Stepwise changes to a nanobody against a Metastrongylidae SAM domain-containing protein

The target was a SAM domain-containing protein from Metastrongylidae.

Target sequence, possibly a single domain of the protein: MKVCENFYSSTSDPCKICVPVNDLSLEQVVVLSQPMKQWTIEKVASELKKILDPVIVTKFVEQQIDGRSLGLLTTDLLMTHMGLALGPALKVVDFVQSMRKLQESQQASVGAGEARVP

Starting nanobody, numbered sequentially along the chain: QVQLVESGGGSAQPGGSLRLSCAVSGSNSKILAVGWFRQAPGKQRELVARIFYKNGRTNYADSVKGRFTISRDNGWNTVYLQSNSLKPEDSAVYYCNVLALDLELNDLVFYWGQGTQVTVSS

Predicted structure:
């Protein structure tokens, strides 16, 4: 997970610089390698903001959606209980499915460490 | 934007108490949650306690349940962590974290304090 702050970057934009994992290194590296079902509410929000409007992500925080809850959400729950439109709901389901596939690959390499992936 | 100021850290003896404060201020932001995290040397940063602004619900790490209490004051956006019955294993740097929707940026932002040291004598 990257921590983003208002900071000047090498680009000319006074943008939110995502602090490299190395600056808070061990904790953030472990969080990036952590199975989705163990994600905190904060980690869920951080990941979902990459694919959803931030206002929509606030709904997940307010409903206290952690990684285990995220994995149990269906399109129906997202639409009927959280009020998401079909498009965003499908993006969430797609994200969860994609993350499971990625993390199944990571589990197949358990013991190799998670130094980095090219 | 959100600004936060931490205070209240320091040294305590086992069985003692400290109260950490996180004063939260800012404009054009919707604060969703405020929490305290801690990190001891060689360990991962862990959640200690969190309070949700919408409904006032709280979460606590199992290691501090019954000893620590998170609360908000009524007049200011100050969040307190009352830390009682302190143990040497509670020694760590404590960080206030604010999760907010920045309405000007239309972005969900995590704000972290600089950290305050809590040291409990062994």
């Amino acid at each position: 997970m990257k921590v983003c702050e208002n900071f000047y970057s090498s680009t000319s934009d006074p943008c939110k610089i995502c602090v490299p994992v190395n600056d808070l290194s061990l904790e953030q590296v472990v969080v990036l390698s952590q199975p989705m079902k163990q994600w905190t509410i904060e980690k869920v929000a951080s990941e979902l903001k990459k694919i959803l409007d931030p206002v929509i992500v606030t709904k997940f925080v307010e409903q206290q959606i952690d990684g285990r809850s995220l994995g149990l959400l269906t399109t129906d729950l997202l639409m009927t209980h959280m009020g998401l439109a079909l498009g965003p709901a499908l993006k969430v389901v797609d994200f969860v499915q994609s993350m499971r596939k990625l993390q199944e690959s990571q589990q197949a390499s358990v013991g190799a460490g998670e130094a980095r992936v090219p | 934007q959100v600004q936060l100021v931490e205070s209240g850290g320091g040294s305590a003896q086992p069985g003692g108490s400290l109260r950490l404060s996180c004063a939260v201020s800012g404009s054009n932001s919707k604060i969703l949650a405020v929490g305290w995290f801690r990190q001891a040397p060689g360990k991962q940063r862990e959640l200690v306690a969190r309070i949700f602004y919408k409904n006032g619900r709280t979460n606590y790490a199992d290691s501090v349940k019954g000893r620590f209490t998170i609360s908000r004051d009524n007049g200011w956006n100050t969040v307190y962590l009352q830390s009682n019955s302190l143990k040497p294993e509670d020694s760590a740097v404590y960080y206030c974290n604010v999760l907010a929707l920045d309405l000007e940026l239309n972005d969900l932002v995590f704000y972290w304090g600089q950290g305050t040291q809590v040291t409990v004598s062994s």

All structures and effects on binding were predicted computationally, and none was measured.

Step 1 applied p.Arg50Met and p.Lys54Leu to CDR2 of the starting binder, the first template. Arg50 had rested against target Ile41 and formed a salt bridge with Glu42, while Lys54 had paired with target Glu62. The changes appeared to impair predicted binding severely. The model found no reliable placement for the variant, perhaps because neutral side chains could not pair with the glutamates.

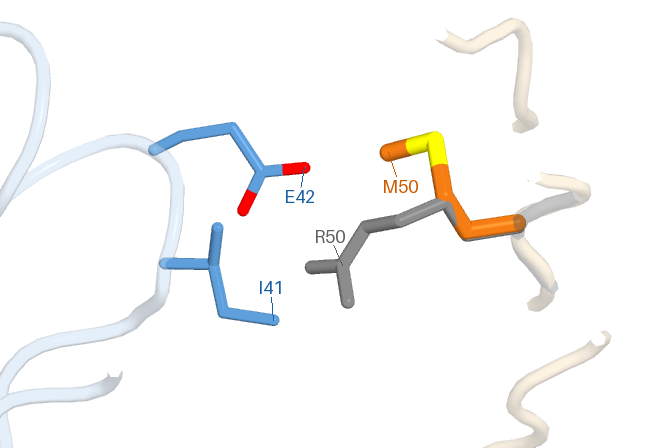
The p.Arg50Met variant laid onto the earlier pose, with the old side chain gray, the new one orange, and target Ile41 and Glu42 blue. Dashes in these pictures mark polar contacts in a single prediction; the text follows the consensus of the predictions, so the two can differ.

Step 2 made p.Val34Ile in CDR1 and p.Arg57Asn in CDR2. Val34 had no consistent target contact, and Arg57 had grazed target Gln64. With these applied, binding was expected to strengthen, and the variant became the template. Ile34 stayed off the target and Asn57 still only grazed Gln64, while the binder shifted and its Phe110 left target Ser46. These contacts did not explain the gain.

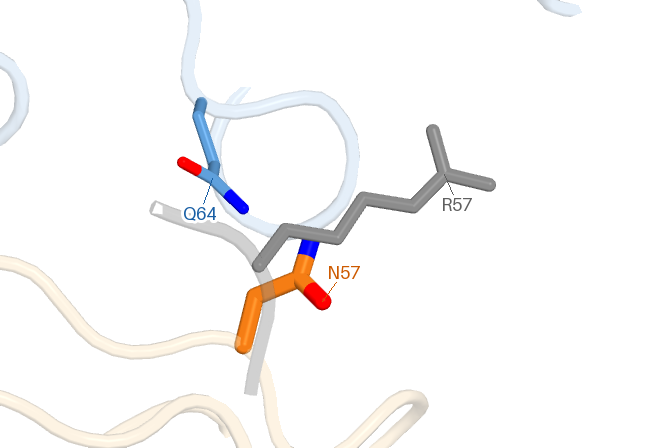
The p.Arg57Asn change beside target Gln64.

Step 3 combined p.Lys30Leu in CDR1 with p.Leu101His in CDR3. Lys30 had formed a salt bridge with target Glu62, and Leu101 had lain against target Pro54 and Thr58. Computationally, this binder bound far less favorably than the template. Its position was uncertain. Losing a charge pair, or making a nonpolar contact more polar, could have been responsible.

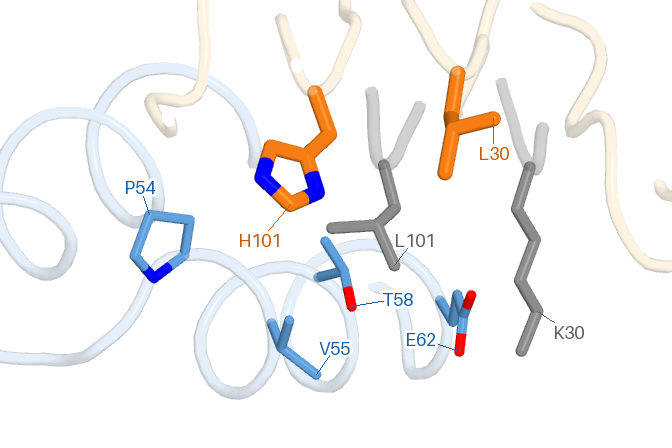
The p.Leu101His and p.Lys30Leu changes with target Pro54, Val55, Thr58 and Glu62.

Step 4 introduced p.Ala33Ile in CDR1, with p.Leu103Tyr and p.Leu105Ile in CDR3. None of the old residues had steadily touched the target. Once the changes were made, the modelled interaction was strengthened, and all were carried forward. In an adjusted pose, Ile33 reached target Val61, while Tyr103 and Ile105 remained outside the interface. A larger hydrophobic side chain meeting valine was a plausible benefit, although it was not tested alone.

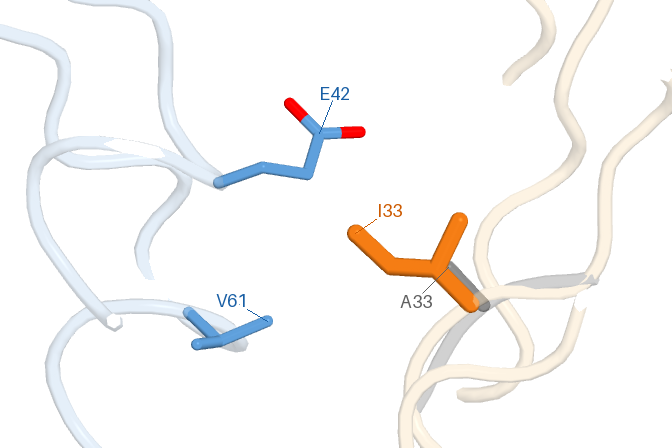
The p.Ala33Ile change near target Glu42 and Val61, with the old binder laid onto the new pose.

Step 5 tested p.Arg50Lys, p.Leu99Ile and p.Asp107Tyr. Arg50 had engaged target Ile41 and Glu42. In CDR3, Leu99 had touched target Val61, and Asp107 had formed a salt bridge with target Lys49. The set appeared to reduce predicted binding sharply. No dependable complex emerged. Tyrosine lacked the charge to pair with Lys49, and lysine may have been a poor substitute for arginine's broad, hydrogen-bonding tip.

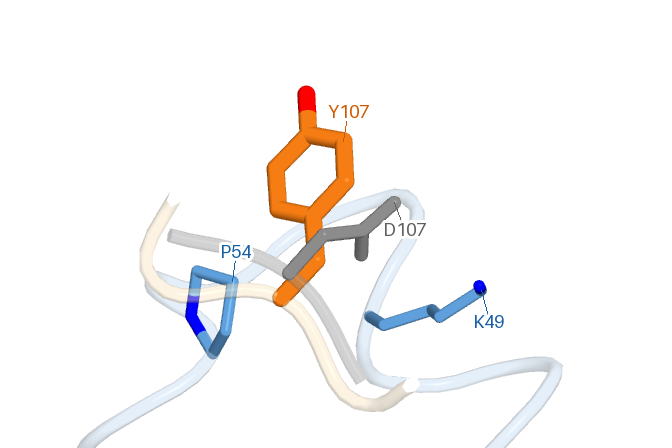
The p.Asp107Tyr variant laid onto the earlier pose, near target Lys49 and Pro54.

Step 6 made p.Leu99Lys and p.Leu108Arg. Leu99 had contacted target Val61, while Leu108 had leaned on target Lys49 and Val57, with a backbone hydrogen bond to Lys49. With both applied, binding was expected to weaken greatly. The binder could not be placed with confidence. Burying positive charges against valines, or bringing one close to Lys49, may have been costly.

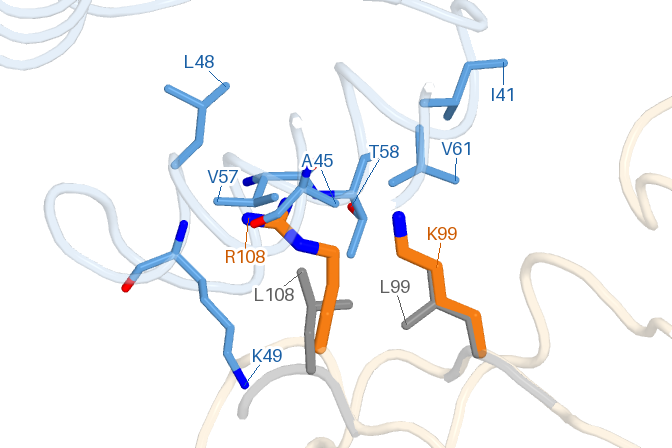
The p.Leu108Arg and p.Leu99Lys variant laid onto the earlier pose, with target residues including Lys49, Val57 and Val61.

Step 7 paired p.Arg50Ala with p.Phe52Tyr in CDR2. Both old residues had touched target Ile41, with Arg50 also bridging to target Glu42 and Phe52 reaching target Gln64. In the computation, this variant bound much less favorably than the template. Its pose was unresolved. As in steps 1 and 5, removal of the arginine was a suspect, though never the only change.

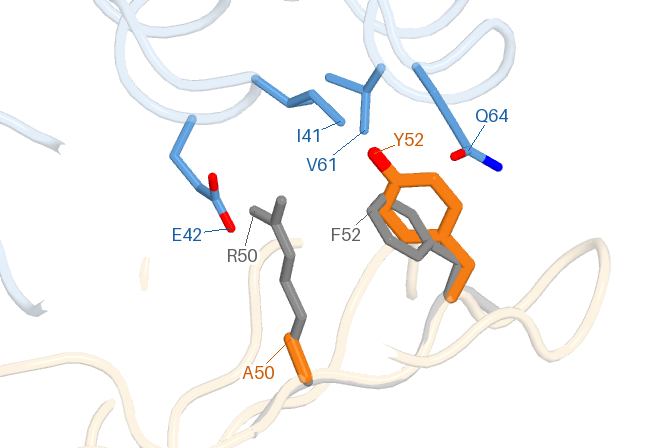
The p.Phe52Tyr and p.Arg50Ala variant laid onto the earlier pose, with target Ile41, Glu42, Val61 and Gln64.

Step 8 combined p.Phe52Tyr with p.Leu99Ile. Phe52 had lain against target Ile41 and Gln64, and Leu99 against target Val61. Once these were made, the predicted interaction was undermined. Tyr52 kept the same partners, but Ile99 touched target Glu42 instead of Val61, possibly a poorer match for a hydrophobic side chain. The loss was milder than in step 7, consistent with a role for the binder's Arg50.

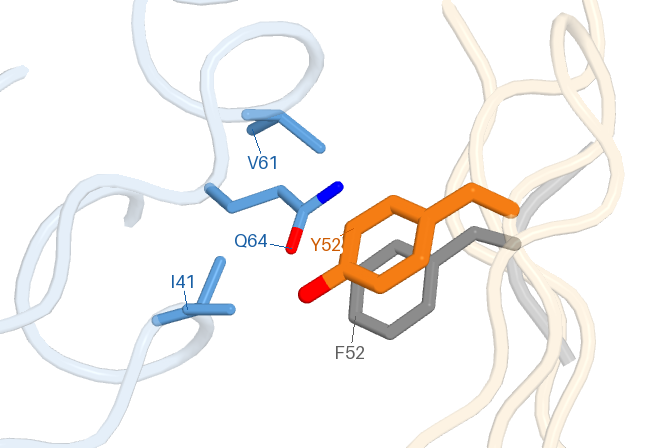
The p.Phe52Tyr change with target Ile41, Val61 and Gln64.

Step 9 introduced p.Phe52Met, p.Lys54Asn and p.Asn55Ser. Phe52 had contacted target Ile41 and Gln64, Lys54 had paired with target Glu62, and Asn55 had brushed Gln64. The changes appeared to have little effect on predicted binding, and the template was kept. In a shifted pose, Met52 met target Val61 and Gln64, Asn54 and Ser55 only skimmed the target, and binder Phe110 regained target Ser46. The Lys54 salt bridge seemed dispensable, though the new packing may have offset its loss.

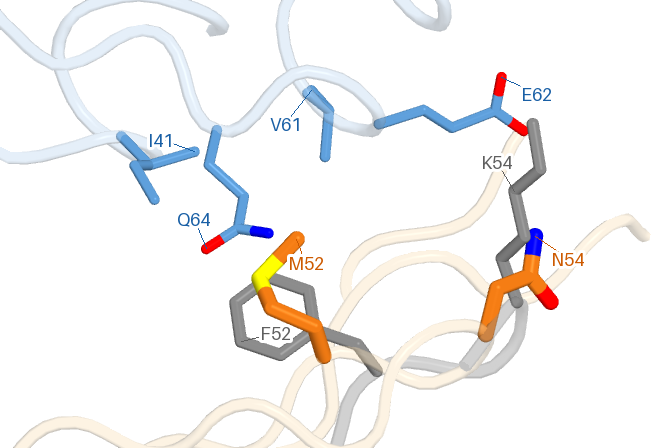
The p.Phe52Met and p.Lys54Asn changes with target Ile41, Val61, Glu62 and Gln64.

Step 10 tested p.Phe52Arg and p.Phe110Tyr. Phe52 had sat against target Ile41 and Gln64, and Phe110, in CDR3, against target Tyr8 and Glu42. When both were applied, binding was predicted to weaken substantially. No trustworthy arrangement was found. A charged group beside Ile41 may have been unsuitable, but its effect could not be separated from that of the added hydroxyl.

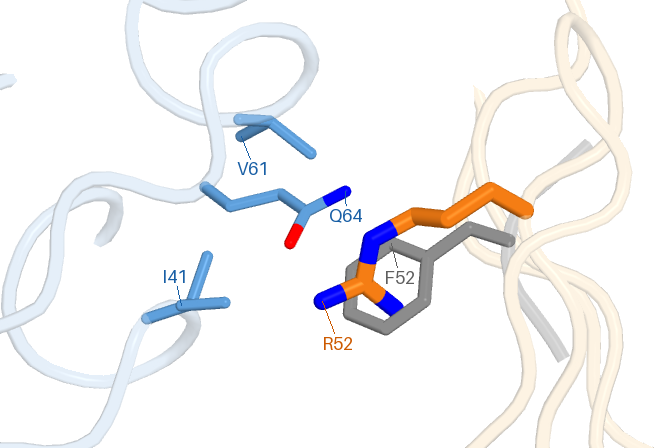
The p.Phe52Arg change with target Ile41, Val61 and Gln64.

Step 11 made p.Lys54Arg, p.Leu101Val and p.Phe110Tyr. Lys54 had bridged to target Glu62, Leu101 had covered target Pro54, Val55 and Thr58, and Phe110 had touched target Tyr8 and Glu42. Computationally, the variant bound very unfavorably compared with the template. It had no well-defined pose. Valine may have been too short to span that patch, although Tyr110, shared with step 10, was also a candidate.

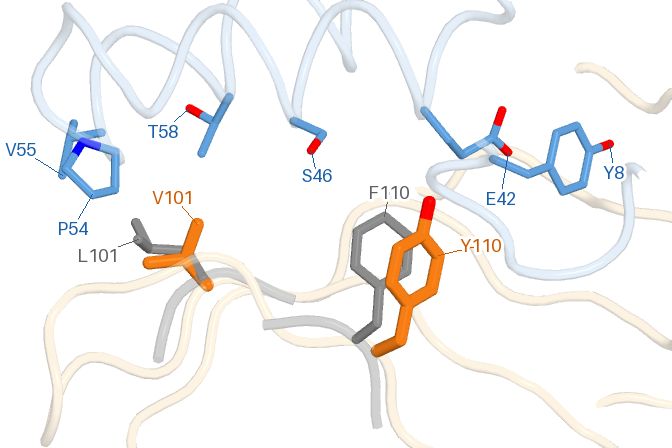
The p.Phe110Tyr and p.Leu101Val changes with target Tyr8, Glu42, Ser46, Pro54, Val55 and Thr58.

Step 12 applied p.Leu101Tyr and p.Phe110Val, where leucine had covered target Pro54, Val55 and Thr58 and phenylalanine had met target Tyr8 and Glu42. Once they were made, the modelled interaction was roughly preserved, and the template stayed. Tyr101 covered the same patch, Val110 had no steady partner, and the binder moved, losing the backbone hydrogen bond from its Leu108 to target Lys49. A ring at position 110 therefore seemed unnecessary.

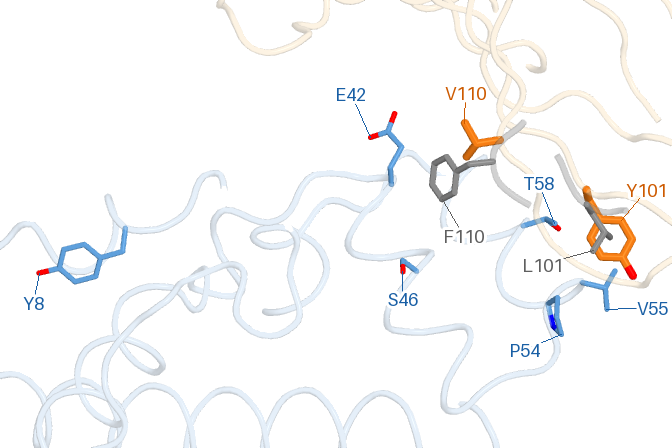
The p.Leu101Tyr and p.Phe110Val changes with target Tyr8, Glu42, Ser46, Pro54, Val55 and Thr58.

Step 13 paired p.Leu101Phe with p.Asp107Ser. Leu101 had rested on that same helical patch, and Asp107 had paired with target Lys49. The changes appeared to impair predicted binding heavily. New contacts could not be assigned reliably. Since an aromatic residue at 101 had been tolerated in step 12, the missing salt bridge was the likelier cause.

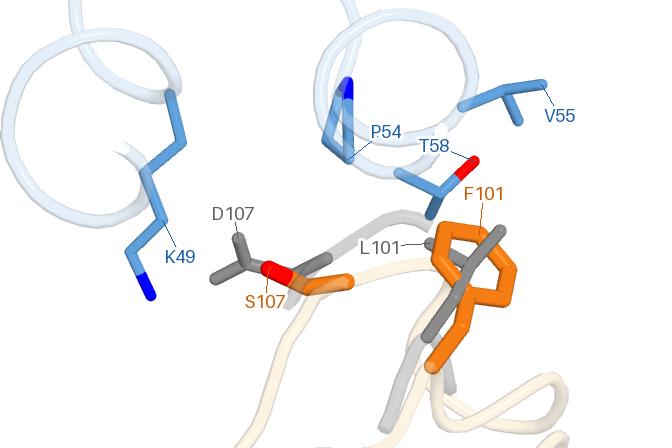
The p.Leu101Phe and p.Asp107Ser changes with target Lys49, Pro54, Val55 and Thr58.

Step 14 introduced p.Leu99Ile and p.Leu101Ile. Leu99 had touched target Val61, and Leu101 target Pro54, Val55 and Thr58. With these applied, binding was expected to fall steeply. The model did not settle on a complex. Isoleucine is about as hydrophobic as leucine but branches nearer the backbone, so altered packing or CDR3 shape was a possible explanation.

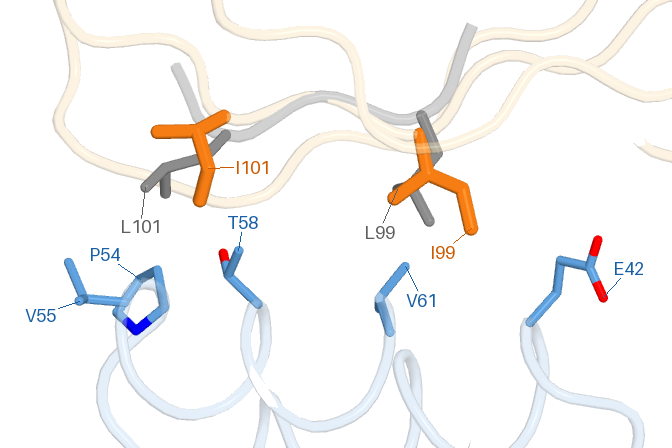
The p.Leu101Ile and p.Leu99Ile changes with target Glu42, Pro54, Val55, Thr58 and Val61.

Step 15 tested p.Leu32Val and p.Phe110Asp. Leu32, in CDR1, had contacted target Thr58, Val61 and Glu62, and Phe110 target Tyr8 and Glu42. Computationally, this binder bound more favorably than the template and replaced it. Val32 kept Thr58 and Val61, while Asp110 made no lasting contact. As the pose shifted, binder Asn106 gained a hydrogen bond to target Asp53 and binder Leu108 reached Thr58, whereas binder Leu99 and Leu101 left Val61 and Thr58, respectively. The smaller side chains may together have let the binder seat better.

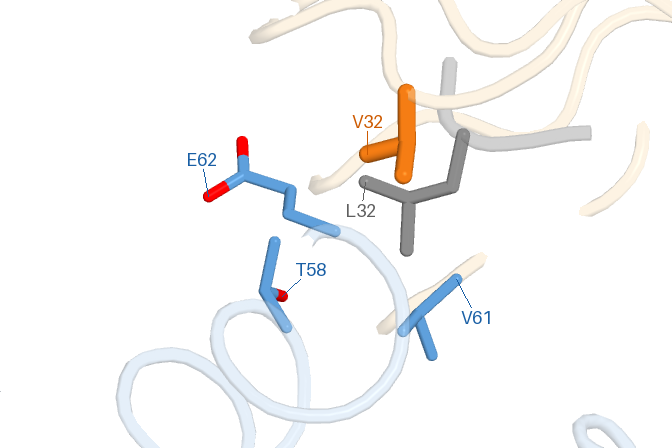
The p.Leu32Val change with target Thr58, Val61 and Glu62.

Step 16 combined p.Lys30Leu with p.Phe52Tyr. Lys30 had paired with target Glu62, and Phe52 had touched target Ile41 and Gln64. Once both were made, the predicted interaction was badly undermined. Leu30 only grazed target Thr58, and Tyr52 lay against target Val61 and Gln64. Binder Leu101 regained Thr58, but binder Lys54 lost its salt bridge to Glu62, and Asn106 its hydrogen bond to target Asp53. Leaving Glu62 without a positive partner probably contributed.

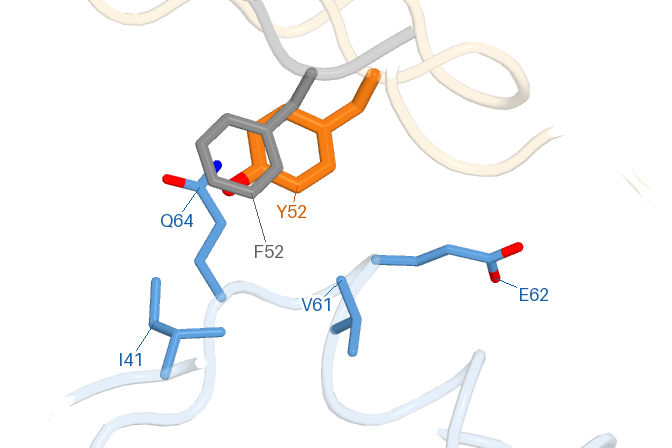
The p.Phe52Tyr change with target Ile41, Val61, Glu62 and Gln64.

Step 17 made p.Asn106Glu and p.Asp107His. Asn106 had hydrogen-bonded to target Asp53 and rested on Pro54, while Asp107 had bridged to target Lys49. The pair appeared to damage predicted binding greatly. No credible pose remained. Glutamate could have repelled Asp53, and histidine offered Lys49 no negative charge.

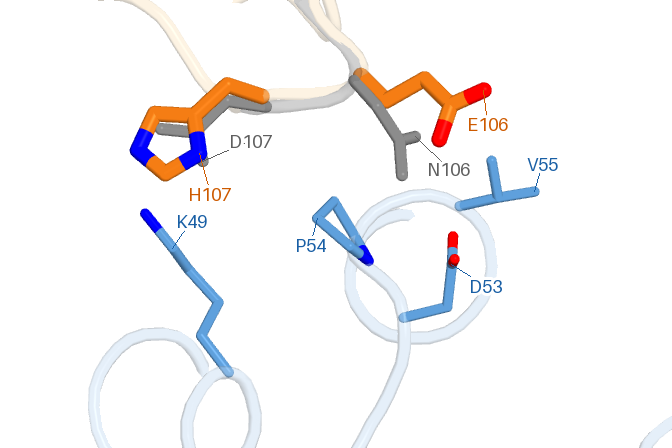
The p.Asn106Glu and p.Asp107His variant laid onto the earlier pose, with target Lys49, Asp53, Pro54 and Val55.

Step 18 introduced p.Tyr53Lys and p.Asn57Thr in CDR2, with p.Glu104Ser in CDR3. Asn57 had brushed target Gln64, and the others had no regular contact. With these applied, binding was expected to strengthen, and the variant became the template. Thr57 pressed against Gln64 and hydrogen-bonded to it, while Lys53 and Ser104 stayed clear of the target. The binder shifted, and its Leu108 left target Thr58. Threonine's hydroxyl and methyl groups plausibly suited the glutamine, though the other changes may have helped.

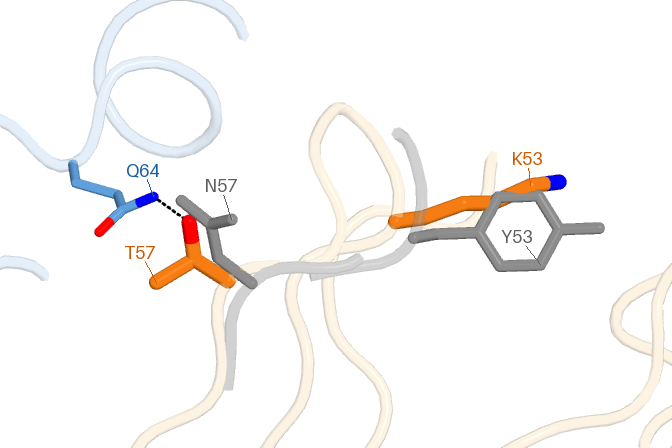
The p.Asn57Thr and p.Tyr53Lys changes with target Gln64, the old binder laid onto the new pose.

Step 19 tested p.Val32Arg, p.Ile33Leu and p.Asn55His. Val32 and Ile33 had both sat against target Val61, and Asn55 had skimmed target Gln64. In the computation, the variant bound far less favorably than the template. Its placement was unreliable. A long, charged arginine, alongside a reshaped neighbor, may have disrupted the packing around Val61.

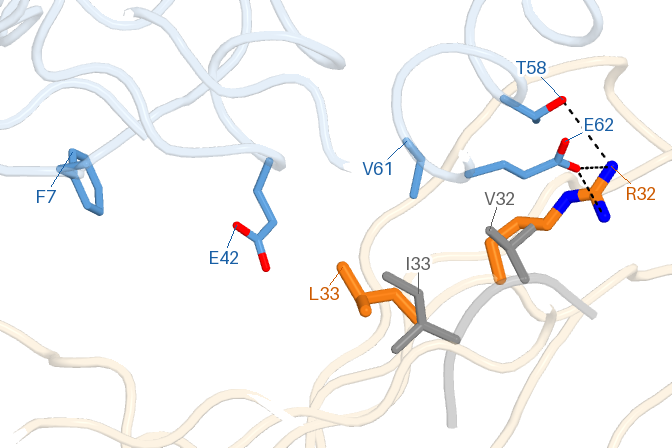
The p.Val32Arg and p.Ile33Leu changes with target Phe7, Glu42, Thr58, Val61 and Glu62.

The best design was the template from step 18, which had a confidently modelled interface and was predicted to bind far better than the start. It carried p.Leu32Val, p.Ala33Ile, p.Val34Ile, p.Tyr53Lys, p.Arg57Thr, p.Leu103Tyr, p.Glu104Ser, p.Leu105Ile and p.Phe110Asp.

Final sequence: QVQLVESGGGSAQPGGSLRLSCAVSGSNSKIVIIGWFRQAPGKQRELVARIFKKNGTTNYADSVKGRFTISRDNGWNTVYLQSNSLKPEDSAVYYCNVLALDYSINDLVDYWGQGTQVTVSS

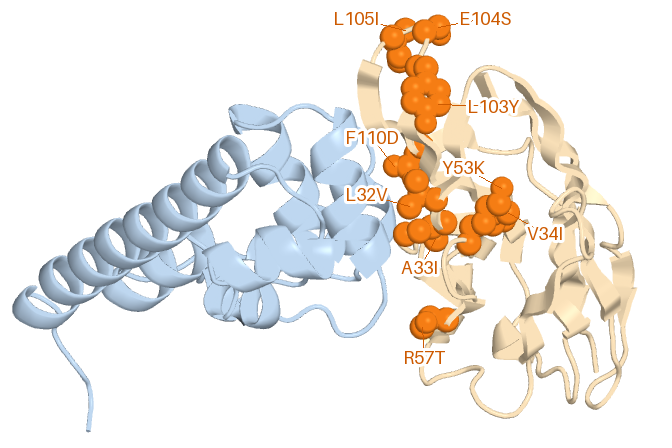
The final complex, with the target pale blue, the binder pale orange and side chains that differ from the start as orange spheres.

The predictions favored hydrophobic packing on the target's helices together with matched charges, although every step combined changes and each position's role remained an inference. The favored salt bridges joined binder Lys30 to target Glu62, binder Arg50 to target Glu42, and binder Asp107 to target Lys49. For packing, the predictions favored aliphatic Val32 and Ile33 on target Val61, Phe52 on target Ile41 and Gln64, and Leu101 on target Pro54 and Val55. Methionine at 52 and tyrosine at 101 were tolerated in the combinations tried. Small, neutral polar residues supplied hydrogen bonds, Thr57 to target Gln64 and Asn106 to target Asp53, while Leu108 kept a backbone hydrogen bond to target Lys49. Neither a salt bridge from binder position 54 nor a ring at 110 seemed required.

The predictions disfavored every variant that replaced binder Lys30, Arg50 or Asp107, or that placed a positive charge at 32, 52, 99 or 108. They also went against combinations containing glutamate at 106, tyrosine at 52 or 110, or isoleucine or valine in place of the CDR3 leucines at 99 or 101, suggesting that side-chain shape mattered alongside charge and hydrophobicity.